# Designing a minibinder against a Bacteroidota response regulator

The target is a response regulator from Bacteroidota.

Target sequence: MQKHILIIDDNKDLLTMLTAMLKTRGYQVSVSETAEAILDRVKEVKPDLIMMDMLLSGADGRDVCRLIKGDEAIAAIPLLMLSAYPQAVDDCLAAGADGFVEKPFDMKVLLSKLSSLHG

Starting binder: SLRDFLIRYYKRLLKDFRKDRPLSKAAKGDEEAEAKAYRKKIVKTLKKQFPEFKGIDELLDANN

Structure prediction before any mutation:
Amino acid sequence: MQKHILIIDDNKDLLTMLTAMLKTRGYQVSVSETAEAILDRVKEVKPDLIMMDMLLSGADGRDVCRLIKGDEAIAAIPLLMLSAYPQAVDDCLAAGADGFVEKPFDMKVLLSKLSSLHG
Amino acid sequence: SLRDFLIRYYKRLLKDFRKDRPLSKAAKGDEEAEAKAYRKKIVKTLKKQFPEFKGIDELLDANN
Repeated sequence: MQKHILIIDDNKDLLTMLTAMLKTRGYQVSVSETAEAILDRVKEVKPDLIMMDMLLSGADGRDVCRLIKGDEAIAAIPLLMLSAYPQAVDDCLAAGADGFVEKPFDMKVLLSKLSSLHG
Repeated sequence: SLRDFLIRYYKRLLKDFRKDRPLSKAAKGDEEAEAKAYRKKIVKTLKKQFPEFKGIDELLDANN
């Protein structure tokens, strides 16, 4: 069964590159450039895994993570936090993230982490 | 083009580093030293991801 990843990041170049690479590896991919109505978006998409940037346009991804993990309908969905600041790992995990990946990331390492999270 | 993408991605990563850092409770050190180390990490990682693109070091250093 094809796994579905939702990527939340306002970097269009990263979204384009990552979507292409993940689709080549057999994933279905949905994207969002904003956190606007993201809880509704997650409920509509029903992804097997969420990748979310810590810095979102006008929003802190850690706060969005807390909102997702506080919503019983979607809290169980694995959530991988992304950040350009590698020392933010503990901050992201404290917000409820199931994993953390620094940018830029090695694609082999990213794919291994995705596989381990979505099962 | 791949060249234009690498420049945009590199500059965006640097911008994001500077914006993410003050949001973190761990941000206590010399920001300039951390940024310098981060730039080196970007170059190393992008060279590994795009090994057939020659001159990534020179390209990214010129857009520092």

Every structure and effect here comes from computed predictions, not from measurement.

## The two contact helices

Q: How would binding shift if the binder took on F5A/L13F/Y38I?

A: It would likely weaken greatly. Originally, F5 touches target D13 and M17, L13 and Y38 share target K103 and P104, and Y38 hydrogen-bonds to the target's backbone. The variant cannot be placed reliably, so the cause is unclear.

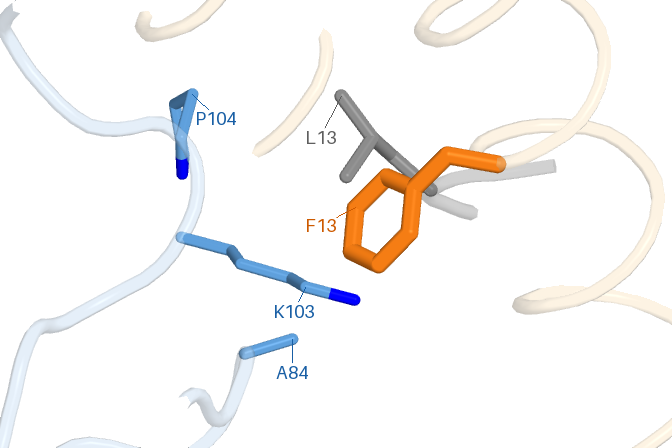
L13F near target A84, K103 and P104, with the old side chain gray, the new orange and target residues blue. Only one of the repeated predictions is pictured each time, with dashes for its possible hydrogen bonds; only those that persist from model to model count as bonds in the text.

Q: Which word describes the binding consequence of D16S/E34D?

A: Decline, as predicted. D16 gives up a salt bridge to target K103, and E34 a hydrogen bond to target Y85. Both shorter replacements only graze the target, suggesting that reach or charge matters.

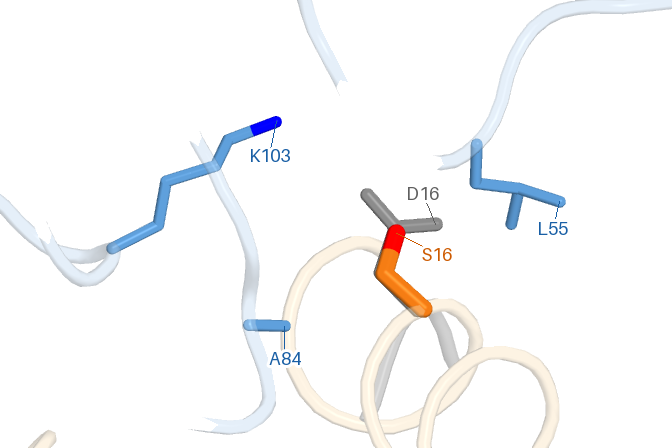
D16S near target L55, A84 and K103.

Q: Is binding lost with R21M/F50R?

A: Yes, predicted binding declines sharply. Beforehand, R21 rests on target Y85 and loop residue F50 skims target M17. No dependable arrangement emerges afterward to explain the loss.

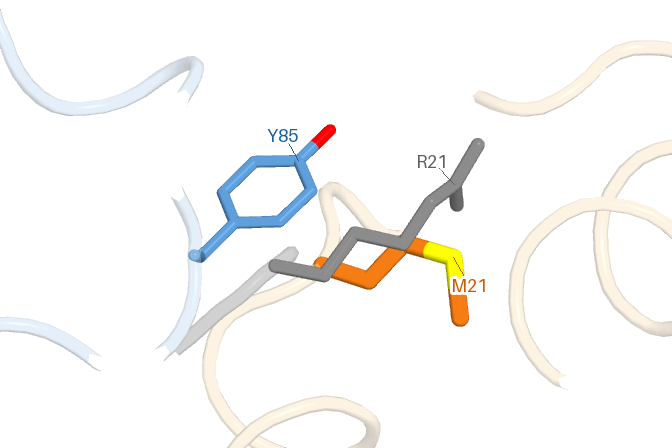
R21M beside target Y85.

Q: How would binding shift with L13F/Y38L?

A: It would likely weaken greatly, leaving the binder's placement uncertain. Both positions originally meet target K103 and P104, so adding a ring at 13 apparently cannot make up for removing one at 38.

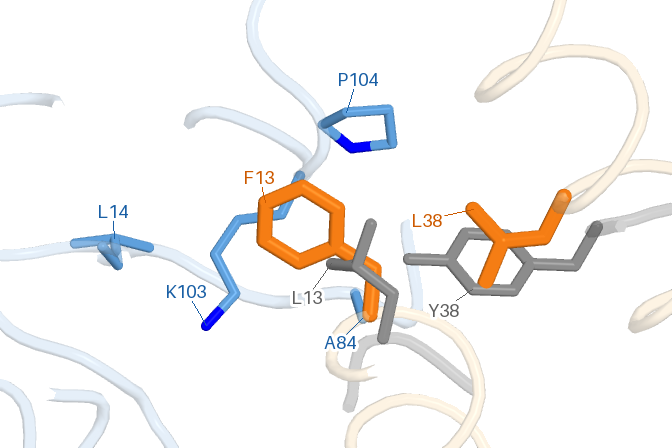
L13F/Y38L near target L14, A84, K103 and P104.

Q: What follows from L13F/F50I?

A: Decline is predicted. The contacts do not explain it: F13 keeps target K103 and P104 and adds target L14, while I50 settles against target M17. L13F fares less badly here than alongside Y38 replacements, hinting that the ring at 38 matters.

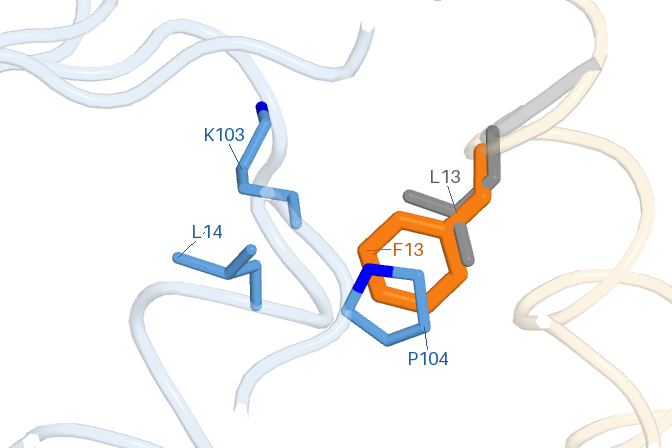
L13F among target L14, K103 and P104.

Q: Is binding lost with D20Y/Y38E?

A: Yes, modelled binding declines. Y20 lies against target M54, L55 and Y85 but lacks the aspartate's hydrogen bonds to target S83 and the A84 backbone. E38 merely brushes target A84, giving up the tyrosine's packing and backbone bonds. Either loss could be responsible.

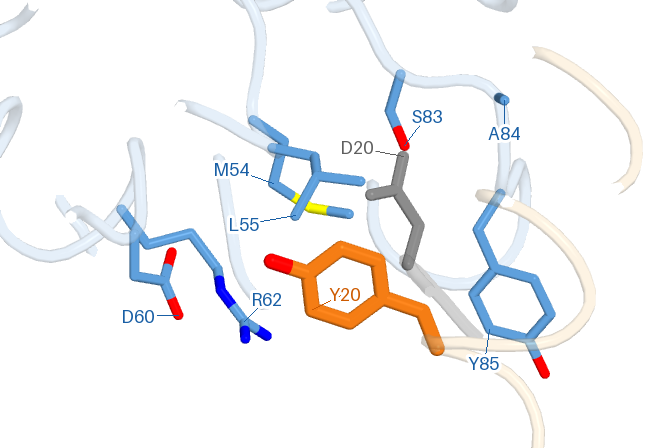
D20Y near target M54, L55, S83, A84 and Y85.

Q: How would binding respond to F5N/A26L/K48H?

A: It would likely weaken greatly. This step alters F5 against target D13 and M17, loop residue A26 against target Q87, and K48, which forms a salt bridge with target D106. Without a trustworthy complex, their effects cannot be traced.

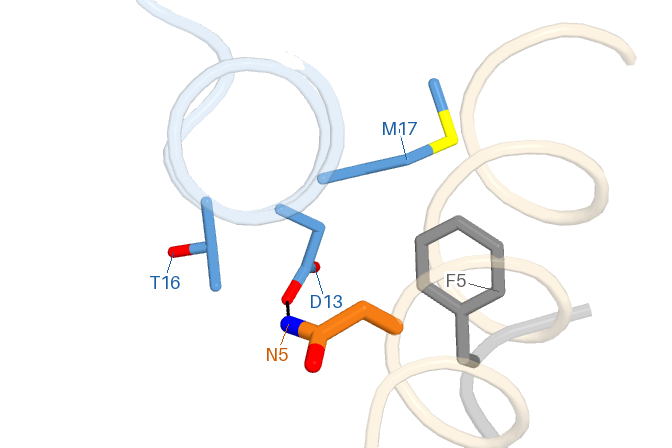
F5N near target D13, T16 and M17.

Q: Which word sums up D16L/R21Y/F50N?

A: Decline, predicted to be steep. Leucine cannot reproduce D16's salt bridge to target K103, but the residues beside target Y85 and M17 change too, and the new contacts are uncertain. The starting binder remains the best design so far.

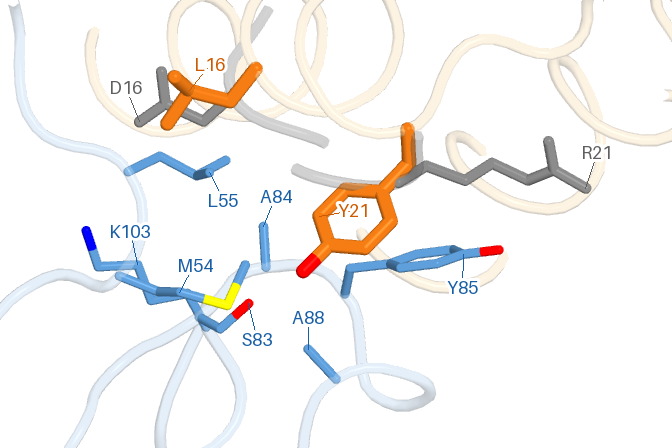
D16L/R21Y near target L55, A84, Y85 and K103.

## The end of helix 1 and the surrounding face

Q: Is binding lost with P22K/L23R?

A: No, a gain is predicted. K22 makes no lasting target contact. L23 packs against target M54, whereas R23 hydrogen-bonds to that residue's backbone, touches target L55 and forms a salt bridge with target D60. Its backbone bond to target R62 persists despite their like charges. The new polar contacts may help, though removing a helical proline could too. Both replacements carry forward.

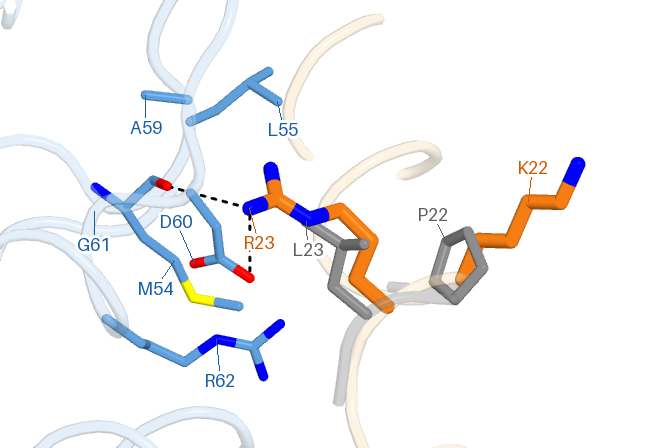
P22K/L23R near target M54, L55, D60 and R62.

Q: How would binding shift if this design took on R23K/Y38F?

A: It would probably stay about the same, and neither replacement is kept. K23 retains only the backbone bond to target R62. F38 loses the hydrogen bond to target K103 but still covers target A84, K103 and P104, suggesting that the ring matters more than the hydroxyl.

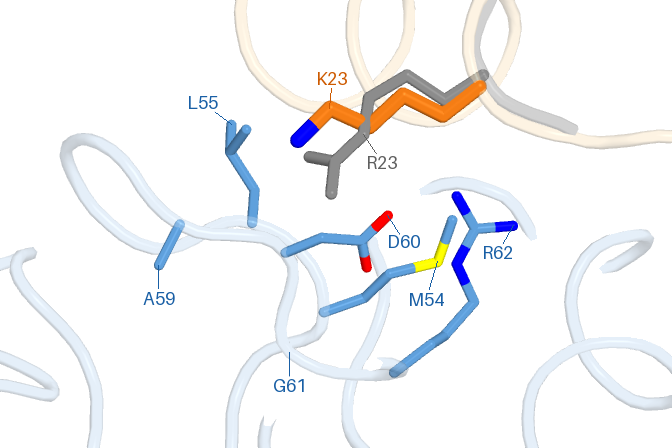
R23K near target M54, L55, D60 and R62.

Q: What does F5V/R21Q bring?

A: Decline, by prediction. V5 still meets target D13 and M17, and Q21 still meets target Y85, though smaller side chains may cover them less well. Elsewhere, R23 loses its hydrogen bond to target M54 and its packing against target D60.

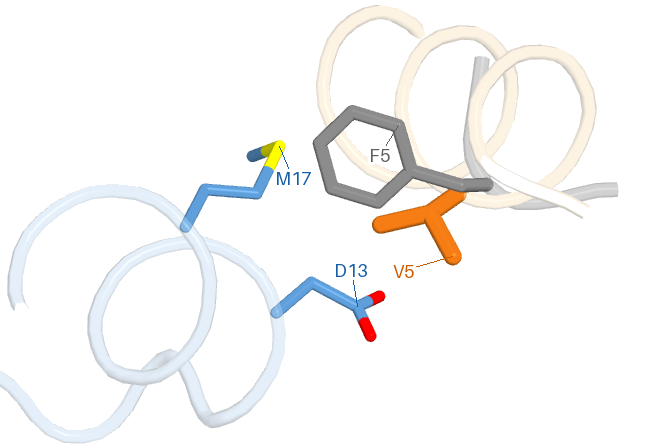
F5V beside target D13 and M17.

## Along and around the helices

Q: Is binding lost with A35L/V43K?

A: No, it is expected to strengthen, and both replacements stay. Neither helix 2 position touches the target consistently, before or after, although Y38 regains a hydrogen bond to the backbone of target A84. The benefit may be indirect, perhaps through a better-seated helix.

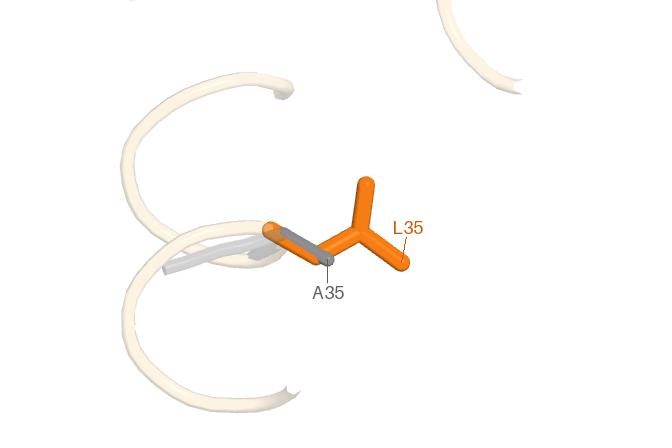
A35L, with no target residue close enough to draw.

Q: How would binding change with R12S/R21K/R23F?

A: It would likely weaken. S12 hydrogen-bonds to target N11 but forfeits the salt bridge to target D10. F23 trades the bridge to target D60 for contact with target L55, while K21 stays on target Y85. The lost charge pairs plausibly contribute.

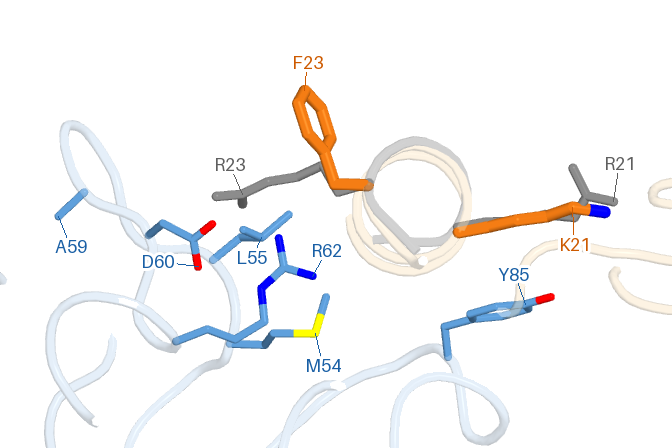
R21K/R23F near target L55, D60, R62 and Y85.

Q: Which word fits R12E/R21H/K48E?

A: Decline, and a large one in the prediction. The salt bridges to target D10 and D106 disappear, and E48 puts a negative charge beside the latter. H21 keeps contact with target Y85, so charge reversal near the target's acids seems the likelier cause.

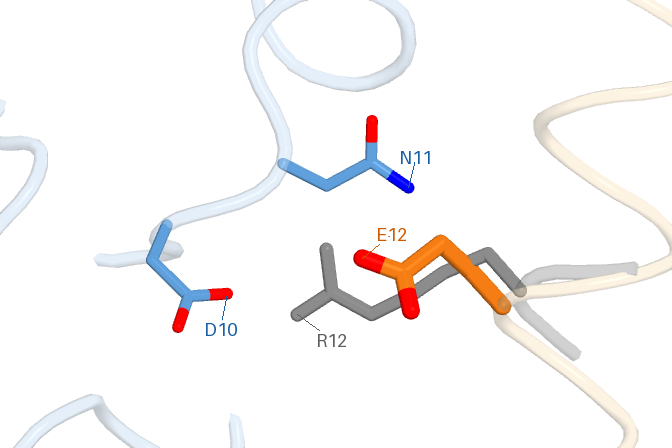
R12E beside target D10 and N11.

Q: Is binding lost with E32K/N63Y?

A: No, predicted binding is roughly preserved. These positions, in helices 2 and 3, have no stable target contact in either form. The best design so far is unchanged.

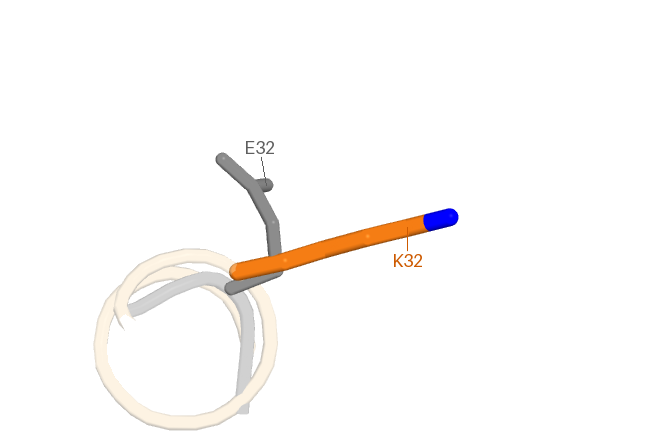
E32K, with no target residue near enough to show.

## The connecting loop and its flanking helices

Q: How would binding shift with R23Y/A27M/I42M?

A: It would probably strengthen, and all three carry forward. Y23 gives up the salt bridge to target D60, but rests on target L55 and keeps the backbone bond to target R62 without a like charge beside it. M27 only skims target Y85 and Q87. M42 holds the contact with target P104, now joined by binder L46. Better nonpolar packing may explain the gain, though no replacement is tested alone.

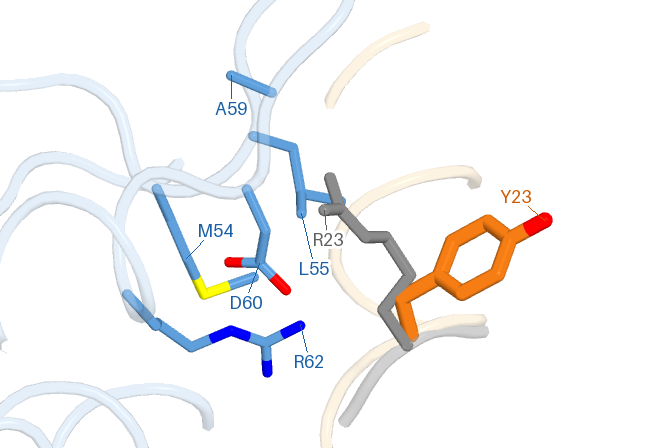
R23Y near target M54, L55, D60 and R62.

Q: What verdict describes the effect of F17L/S24N/K25Q?

A: Decline, expected to be severe. L17 still touches target A84 and Y85. In the loop, N24 hydrogen-bonds to target R62 instead of D91, and Q25 also lets go of target D91. Y23 loses its backbone bond to target R62, so a disturbed loop is a plausible cause.

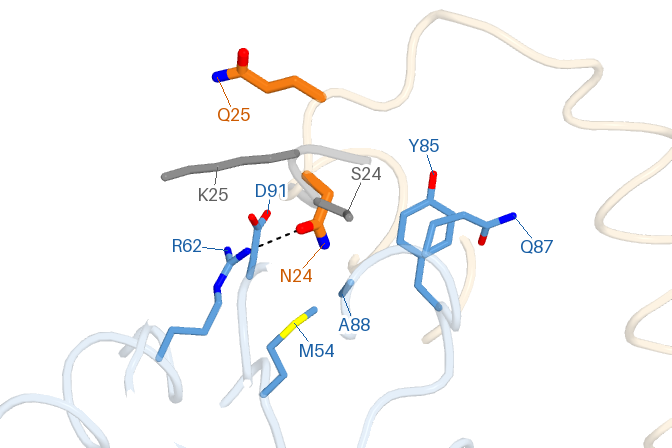
S24N/K25Q near target R62, Y85, Q87 and D91.

Q: Is binding lost with F5K/Y23K?

A: Yes, computed binding declines, and neither replacement is kept. K5 leaves target M17 and only grazes target D13 and T16. K23 keeps the backbone bond to target R62 but leaves target L55. Lysines seem poor substitutes for rings against these nonpolar side chains.

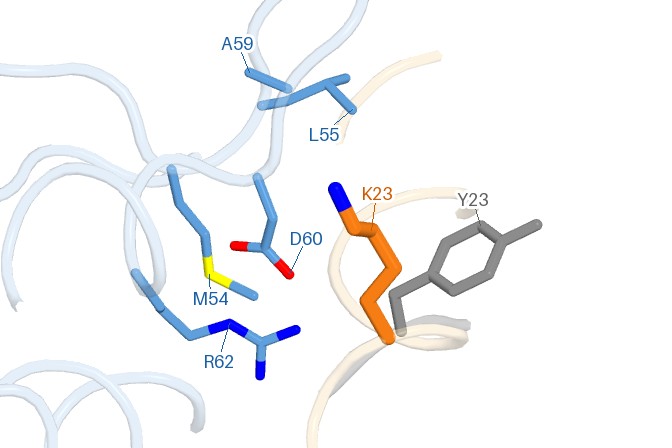
Y23K near target M54, L55, D60 and R62.

## The whole interface

The best design overall carries P22K/L23Y/A27M/A35L/I42M/V43K and is predicted to bind far better than the start.

Final binder: SLRDFLIRYYKRLLKDFRKDRKYSKAMKGDEEAELKAYRKKMKKTLKKQFPEFKGIDELLDANN

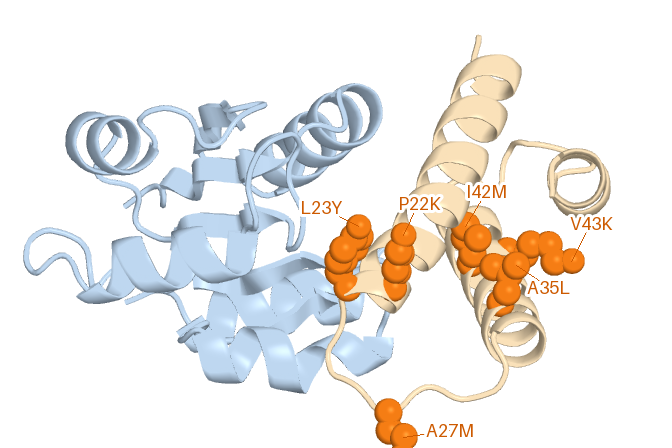
The final complex, with the target pale blue, the binder pale orange and side chains that differ from the start as orange spheres.

Because replacements always come in groups, the preferences at single positions are inferences. The predictions favor nonpolar cover for the target's exposed patches: binder F5 on target M17, L13 and M42 on target P104, and an aromatic ring at binder position 38 over target A84, K103 and P104. At binder position 23, tyrosine against target L55 and arginine paired with target D60 each appear in an improved design.

Around this packing, they favor positive side chains at binder positions 12 and 48, facing target D10 and D106, and arginine at 21 on target Y85. They also favor keeping D16 near target K103, D20 and E34 hydrogen-bonded to target S83 and Y85 respectively, and the S24 and K25 loop anchored to target D91. They disfavor acids at binder positions 12 and 48, nonaromatic residues at 5 and 38, phenylalanine at 13, and loop replacements that release target D91.